Redesigning an 84-residue minibinder against a Streptomyces GNAT acetyltransferase

The target is a GNAT family N-acetyltransferase from Streptomyces, possibly one domain of a longer protein. Enzymes of this family transfer an acetyl group from acetyl-CoA to their substrates.

Target sequence: MDAAGTVTAALSLLYKPVPLADRTYRAAGLSSVVALPELRGRGLGGRLVAAARTELAADPAVDLALFSCDRPLVPFYGAAGFVPLPGTVLVGGTPGDPLATDAPGFDKVVVAAFFTDDPAGDREAFTGVRVPLHPGSVDRLW

The starting design was a small helical protein ending in a single strand.

Starting design: MSEEERKRKLKELAEIEAEILEQSNNPKAKEIAKEIRKALKEGVDPDEIYELMFSAGINYDEIGLPSAYPLPKNVEEIKIIKLR

This is the structural model for those sequences.
């Protein structure tokens, strides 16, 4: 394998059912995003995230992309089509010891893209709400 | 996915991320890549390797690193997206 075949950027997609109201959504989140800025300039991270979004949008088993990011990265993910859900909080951890994206020291912004038949309606349902990611085990946020 | 399958995917991810980090001009990124490769060789639990990467304190602000928390254990599937 030559240097041209070397991996320069990678991420993982995490798939998890997310119950909200009277429905269970099939969600996928972006995680472990690594793209070194000095290798391919500023476009490498954007290309990686765009490829991830394309993969999810083409998958009929996926209803939405849902994850959190640091606040300065909101424009970066927004440019790739992952738009903030104002006031929305992802709640992980356990029921007795929850860990929320709005907790002091975490301060993450929840972003999403919807691929359902009614994306505007589903986006509204996910806006300004607390979304539980458990059940019952210590789950870290994604 | 089974716990065995999950551990295999996390190990694959760690190998890929070490490959990316070792290309960096940043000595701290290169050092972390070496630590990941050493832990992989020693058979360290892939969940611990993943947490080690985040605890190393490398600053990825420009790239949009994931949240500060490791991969959730209760996922149905993990896929890896790569660029060459």
């Amino acid at each position: 394998m030559d240097a041209a075949g070397t991996v320069t950027a990678a991420l993982s997609l995490l798939y998890k059912p997310v119950p909200l109201a009277d429905r269970t959504y099939r969600a996928a989140g972006l995680s472990s995003v690594v793209a070194l800025p000095e290798l391919r300039g500023r476009g490498l991270g954007g290309r990686l995230v765009a490829a991830a979004r394309t993969e999810l949008a083409a998958d009929p088993a996926v209803d939405l992309a849902l994850f959190s990011c640091d606040r300065p990265l909101v424009p970066f993910y927004g440019a790739a089509g992952f738009v903030p859900l104002p006031g929305t909080v992802l709640v992980g951890g356990t029921p007795g010891d929850p860990l929320a994206t709005d907790a002091p020291g975490f301060d993450k912004v929840v972003v999403a893209a919807f691929f359902t038949d009614d994306p505007a309606g589903d986006r509204e349902a996910f806006t300004g709400v607390r979304v539980p990611l458990h059940p019952g085990s210590v789950d870290r946020l994604w | 996915m089974s716990e065995e399958e999950r551990k295999r995917k996390l190990k694959e991810l760690a190998e890929i991320e070490a490959e990316i980090l070792e290309q960096s001009n940043n000595p701290k990124a290169k050092e972390i890549a070496k630590e990941i490769r050493k832990a992989l060789k020693e058979g360290v639990d892939p969940d611990e390797i993943y947490e080690l990467m985040f605890s190393a304190g490398i600053n990825y602000d420009e790239i949009g690193l994931p949240s500060a928390y490791p991969l959730p254990k209760n996922v149905e599937e993990i896929k890896i997206i790569k660029l060459r």

In the starting model, three parts of the binder met the target. Along the first helix, I16 and I20 lay on a nonpolar patch that included the target's V7, V34 and L36, while E19 and Q23 hydrogen-bonded to the backbone of V7. The binder's last strand, E76 to L83, paired with the target's strand from T8 to Y15, and its I81 and L83 reached the target's L48. Between helix and strand, a long loop carried I63, L65 and P66 across the target's S32 to P37, then Y69, P70 and P72 past R140 and L14. The structures are models, and every effect on binding is likewise computed, a judgment drawn from how a structure prediction model scored the interface; nothing here was measured.

The first design changed two strand residues together, K79Y/L83Y, and was a far poorer predicted binder, so the starting design remained the working design. K79 had packed on the target's Y15 and formed a salt bridge with E55, while L83 had packed on A9, L44, R47 and L48. With both tyrosines the model could no longer place the binder reliably, so no new contacts can be read. Tyrosine is bulkier and more polar than leucine, which may have suited the site around L83 badly, but the pair doesn't show which change did the harm.

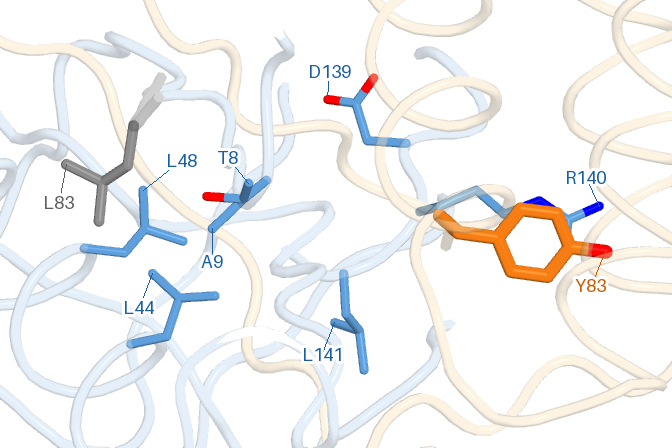
L83Y laid onto the starting design's pose, with the old side chain in gray, the new one in orange and the target's T8, A9, L44, L48, D139, R140 and L141 in blue. Only one of the repeated predictions is pictured each time, with dashes for its possible hydrogen bonds; some don't hold up in repeat predictions, and the text doesn't count them.

Next came P66L/S67K in the loop, which left predicted binding about where it was, and the working design stayed. P66 had packed on the target's S32 and V33; L66 packed on V33, L73 and F76 and paired with V33 through its backbone. S67 had made only a slight contact with K108, whereas K67 lay along L30, S31, V33 and F67 and hydrogen-bonded to the backbone of S68 and W142. Losses elsewhere, including Y50's hydrogen bond to S32 and N74's to S137, may have offset these gains.

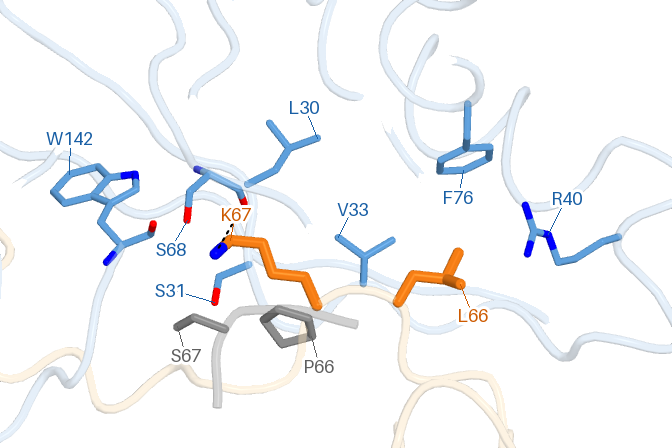
P66L and S67K, with the old binder laid onto the new pose and the target's L30, S31, V33, R40, S68, F76 and W142 shown.

S67K was then made alone, again with no real difference in silico, so it was not carried forward. Without L66 beside it, K67 found no lasting contact with the target. The binder's Q23 gained packing on T6, while Y50 lost its hydrogen bond to S32. A long, charged side chain in place of a small one probably stayed largely in solvent here, at little cost.

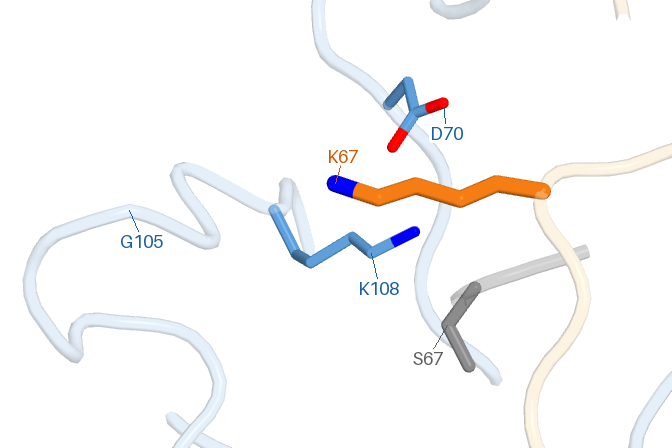
S67K, with the old binder laid onto the new pose and the target's D70, G105 and K108 shown.

S67E/R84A also matched the working design in predicted binding and did not replace it. E67 packed on the target's C69 and hydrogen-bonded to Y77. At the chain's end, R84 had packed on G5, T6 and V7 and hydrogen-bonded to the backbone of G5; A84, with its short side chain, made only light contacts there. The new contacts at E67 may have made up for those lost at R84.

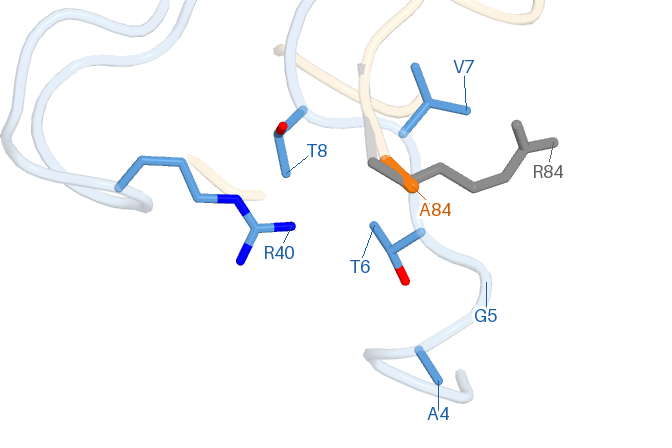
R84A, with the target's A4, G5, T6, V7, T8 and R40 shown.

P72F brought no clear change in predicted binding either, and the working design stood. Both P72 and F72 packed on the target's L14. The larger aromatic ring gained no further lasting partner, which probably explains the flat result.

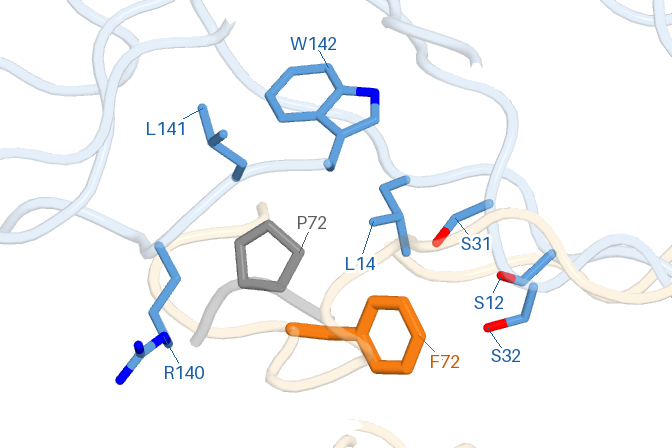
P72F, with the target's S12, L14, S31, S32, R140, L141 and W142 shown.

S67K/L71I outperformed the working design in silico and became the new working design. K67 again had no steady partner on the target. L71 had had none either, but I71 packed on L14. Since S67K alone had made no difference, the gain probably came from I71 or from the two together; a nonpolar side chain against L14 is a reasonable source.

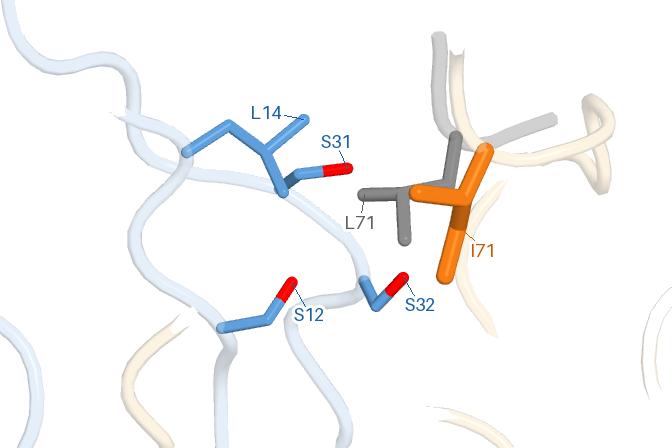
L71I, with the target's S12, L14, S31 and S32 shown.

D61L/P66L/A68F, added to that design, was predicted to boost binding again, and all three changes were carried forward. D61 had touched nothing steadily, while L61 packed on the target's L73. P66 had only grazed V33; L66 packed on V33 and F76, paired with V33 through its backbone and made a further backbone hydrogen bond to Y77. F68 had no steady contact with the target, as A68 had none. Replacing a charged residue and a proline with leucines probably suited this nonpolar patch, though the three effects can't be separated.

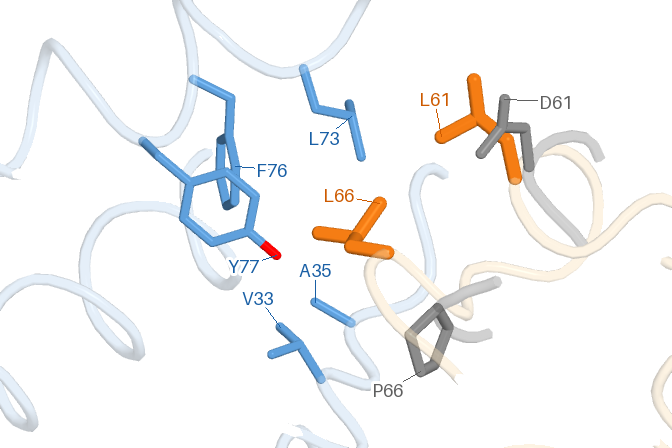
D61L and P66L, with the old binder laid onto the new pose and the target's V33, A35, L73, F76 and Y77 shown.

E19N/N74Q/R84A was level with the working design in predicted binding and was not kept. N19 lost E19's packing on T6 and V7 and its hydrogen bond to the backbone of V7. N74 had packed on K16 and hydrogen-bonded to the backbone of P135; Q74, one carbon longer, instead met H134, S137 and D139. A84 kept packing on G5 but lost R84's lighter contacts with A4 and T6. The new polar contacts at Q74 may have balanced the losses.

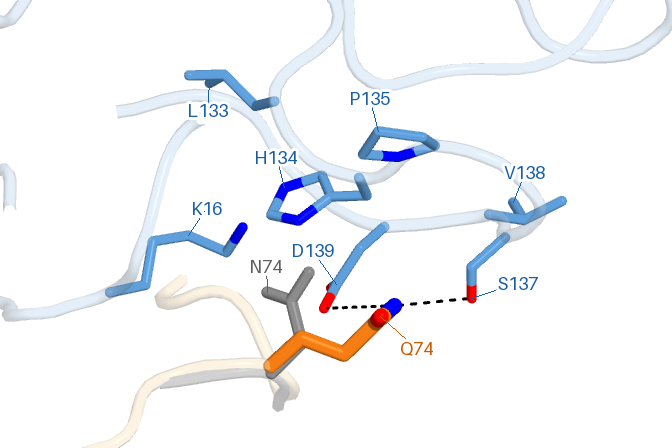
N74Q, with the target's K16, L133, H134, P135, S137, V138 and D139 shown.

Y50M/L66P underperformed in silico, and the working design was retained. By now neither Y50 nor its replacement M50 touched the target steadily. P66 lost the packing on V33 and F76 and the backbone hydrogen bonds to V33 and Y77, keeping only a faint contact with K108. The loss of L66's contacts is the likelier cause, since proline's backbone is a poorer hydrogen-bonding partner, but M50 came with it.

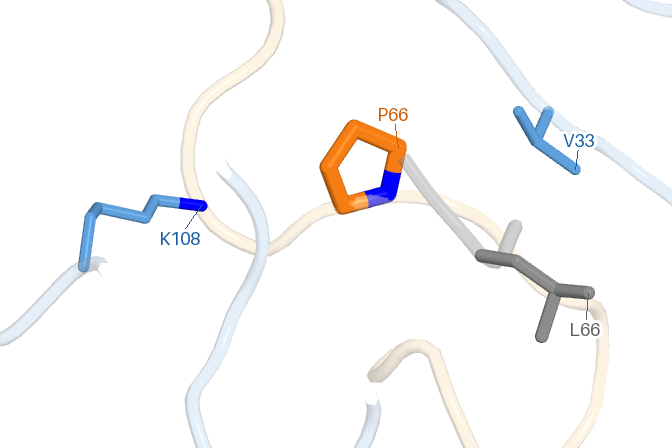
L66P, with the old binder laid onto the new pose and the target's V33 and K108 shown.

K79I left predicted binding essentially unchanged, so K79 stayed. I79 gave up the salt bridge with the target's E55 but kept its packing on Y15 and its backbone pairing with L13. Those retained contacts, with a nonpolar side chain against Y15, probably compensated for the lost charge pair.

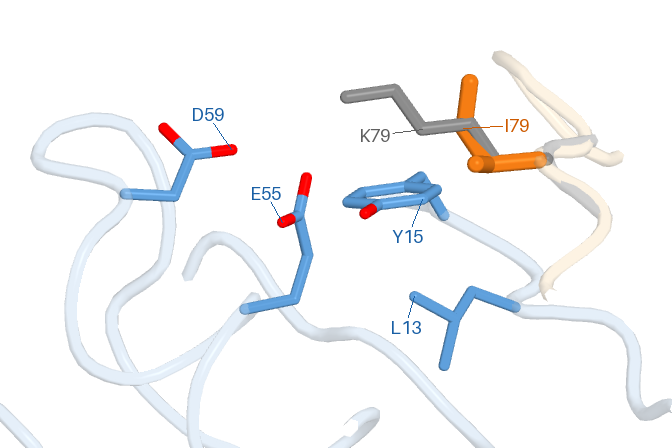
K79I, with the target's L13, Y15, E55 and D59 shown.

L65S/E76R was a poorer predicted binder and was dropped. L65 had packed on the target's V34; S65 only brushed V34 and its neighbors. R76 kept the backbone pairing with Y15 but exchanged packing on P17 for packing on Y15. A small polar serine probably filled the nonpolar site at V34 poorly, though the effect of R76 was not isolated.

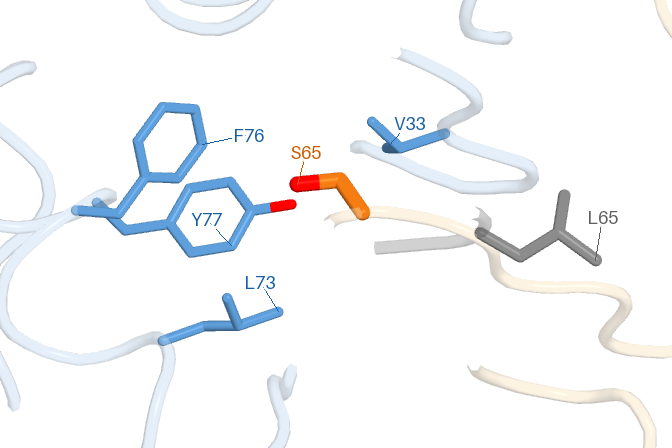
L65S, with the old binder laid onto the new pose and the target's V33, L73, F76 and Y77 shown.

L65Y, made alone at the same position, was a better predicted binder and became the working design. Y65 packed on V34 just as L65 had, so its own contacts don't explain the gain. Around it, the binder's L66 added packing on L73, I71 on L14 and P72 on R140. The larger aromatic side chain may have helped settle the loop.

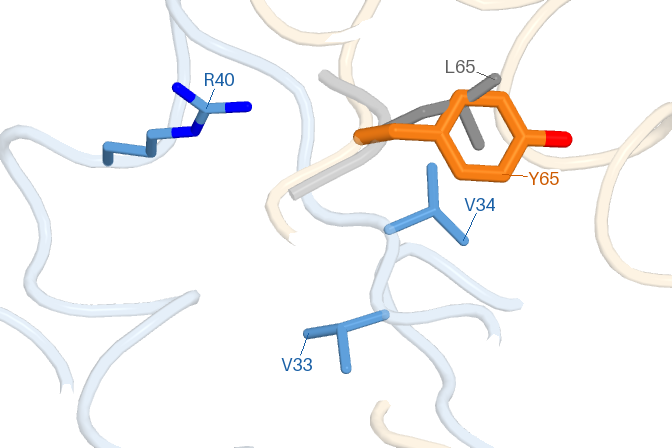
L65Y, with the target's V33, V34 and R40 shown.

Y69I made no appreciable difference to predicted binding, and Y69 was kept. Y69 had packed on the target's F106, R140 and L141; I69, being smaller, held only R140. K67 gained a hydrogen bond to the backbone of W142 but lost its packing on L30. The contacts lost at position 69 evidently carried little weight in the prediction.

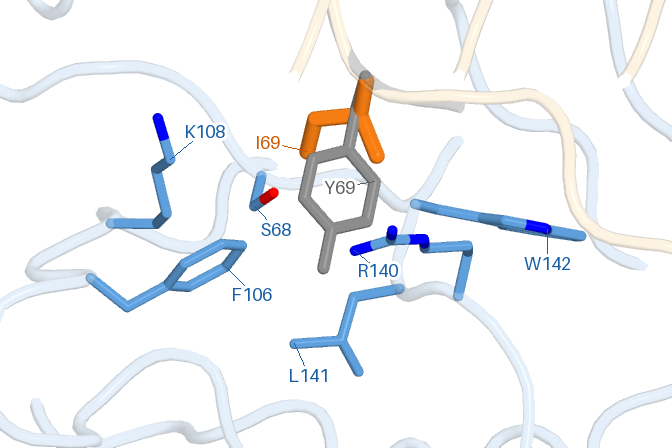
Y69I, with the target's S68, F106, K108, R140, L141 and W142 shown.

L66P/K67F was predicted to diminish binding severely, and the working design remained. P66 again lost nearly everything L66 had held, namely V33, L73, F76 and the backbone bond to Y77. K67 had packed on L30, S31 and V33 and hydrogen-bonded to the backbone of S68; F67 packed on S32 and V34 instead. Phenylalanine cannot replace lysine's polar contact, which probably added to the damage, but the two shares are unknown.

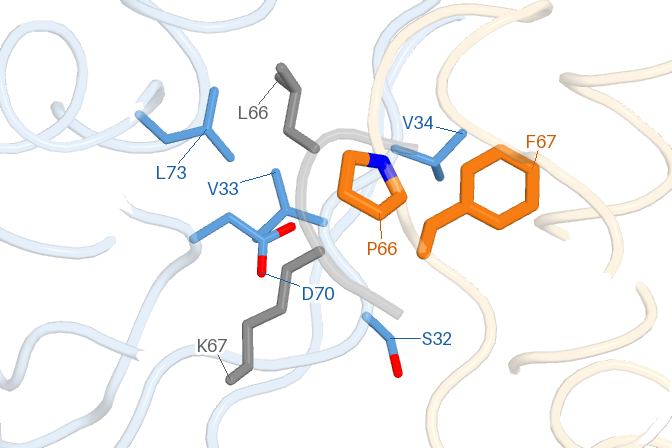
L66P and K67F, with the old binder laid onto the new pose and the target's S32, V33, V34, D70 and L73 shown.

L13T/Q23N, on the first helix, performed about as well as the working design in silico and was set aside. L13 had packed on the target's S12 and S32, while T13 hydrogen-bonded to S12. Q23 had hydrogen-bonded to the backbone of V7; the shorter N23 only skimmed T6, L36 and E38. T13's polar contact may have offset part of the loss.

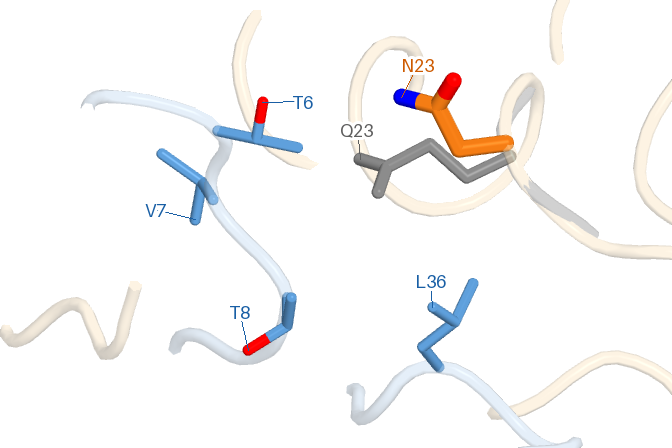
Q23N, with the target's T6, V7, T8 and L36 shown.

L66V/K67H/I80L was a poorer predicted binder, and the working design was unchanged. V66 still packed on V33, L73 and F76 but lost the backbone hydrogen bond to Y77. H67 kept S31 and V33 but lost L30 and the hydrogen bond to the backbone of S68. L80, like I80, scarcely met the target. The shorter side chains at 66 and 67 probably held this patch less well, though no single change can be blamed.

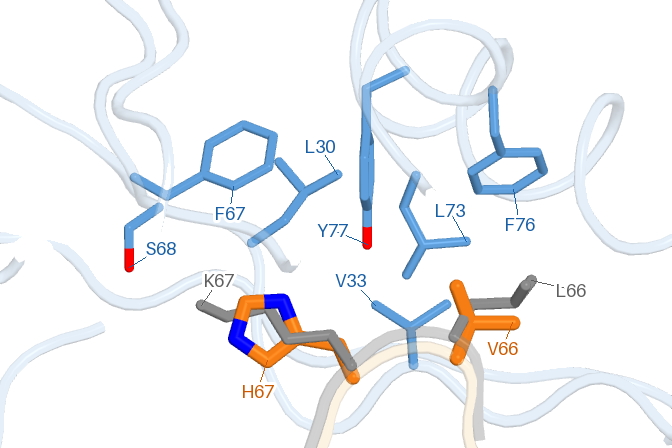
L66V and K67H, with the target's L30, V33, F67, S68, L73, F76 and Y77 shown.

The best design overall was therefore the one reached with L65Y. It carried D61L, L65Y, P66L, S67K, A68F and L71I, and was predicted to bind far better than the starting design.

Final design: MSEEERKRKLKELAEIEAEILEQSNNPKAKEIAKEIRKALKEGVDPDEIYELMFSAGINYLEIGYLKFYPIPKNVEEIKIIKLR

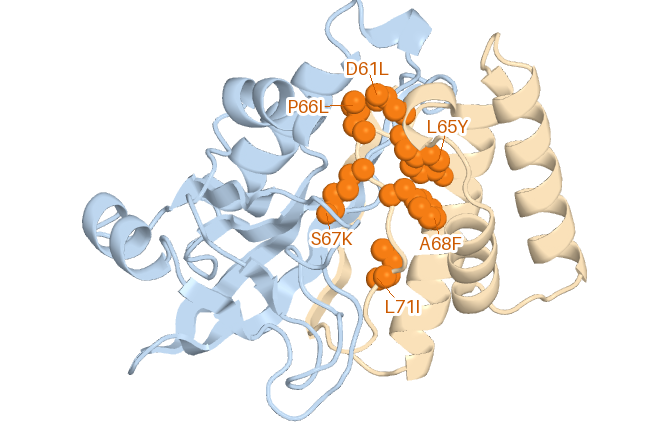
The whole final complex, with the target in pale blue, the binder in pale orange and the side chains that differ from the starting design as orange spheres.

For this target, the predictions favor a binder whose loop presents nonpolar side chains to the surface around V33, V34, L73 and F76. Position 65 favored a large side chain, with tyrosine above leucine; serine did worse, though it came with E76R. Position 66 favored leucine once the loop had changed around it. Proline there was worse in both later designs that restored it, and valine was in a design that lost ground, but each had companions, and P66L had made no difference in the starting design. Lysine at 67 seemed useful only beside L66, where it could reach L30 and the backbone of S68. Isoleucine at 71, against L14, and leucine at 61, against L73, were both part of gains, neither tested alone.

On the strand, the backbone pairing with the target's L11, L13 and Y15 ran through every design that could be placed reliably. L83 is best left as leucine, since the one design that altered it fell far behind, with K79Y alongside. The salt bridge from K79 to E55 looked dispensable. So did the contacts of E19, Q23, Y69 and R84, at least in the combinations tried, which makes these more forgiving places for change. The things to avoid are proline at 66, a small polar residue at 65, and tyrosines at 79 and 83 together.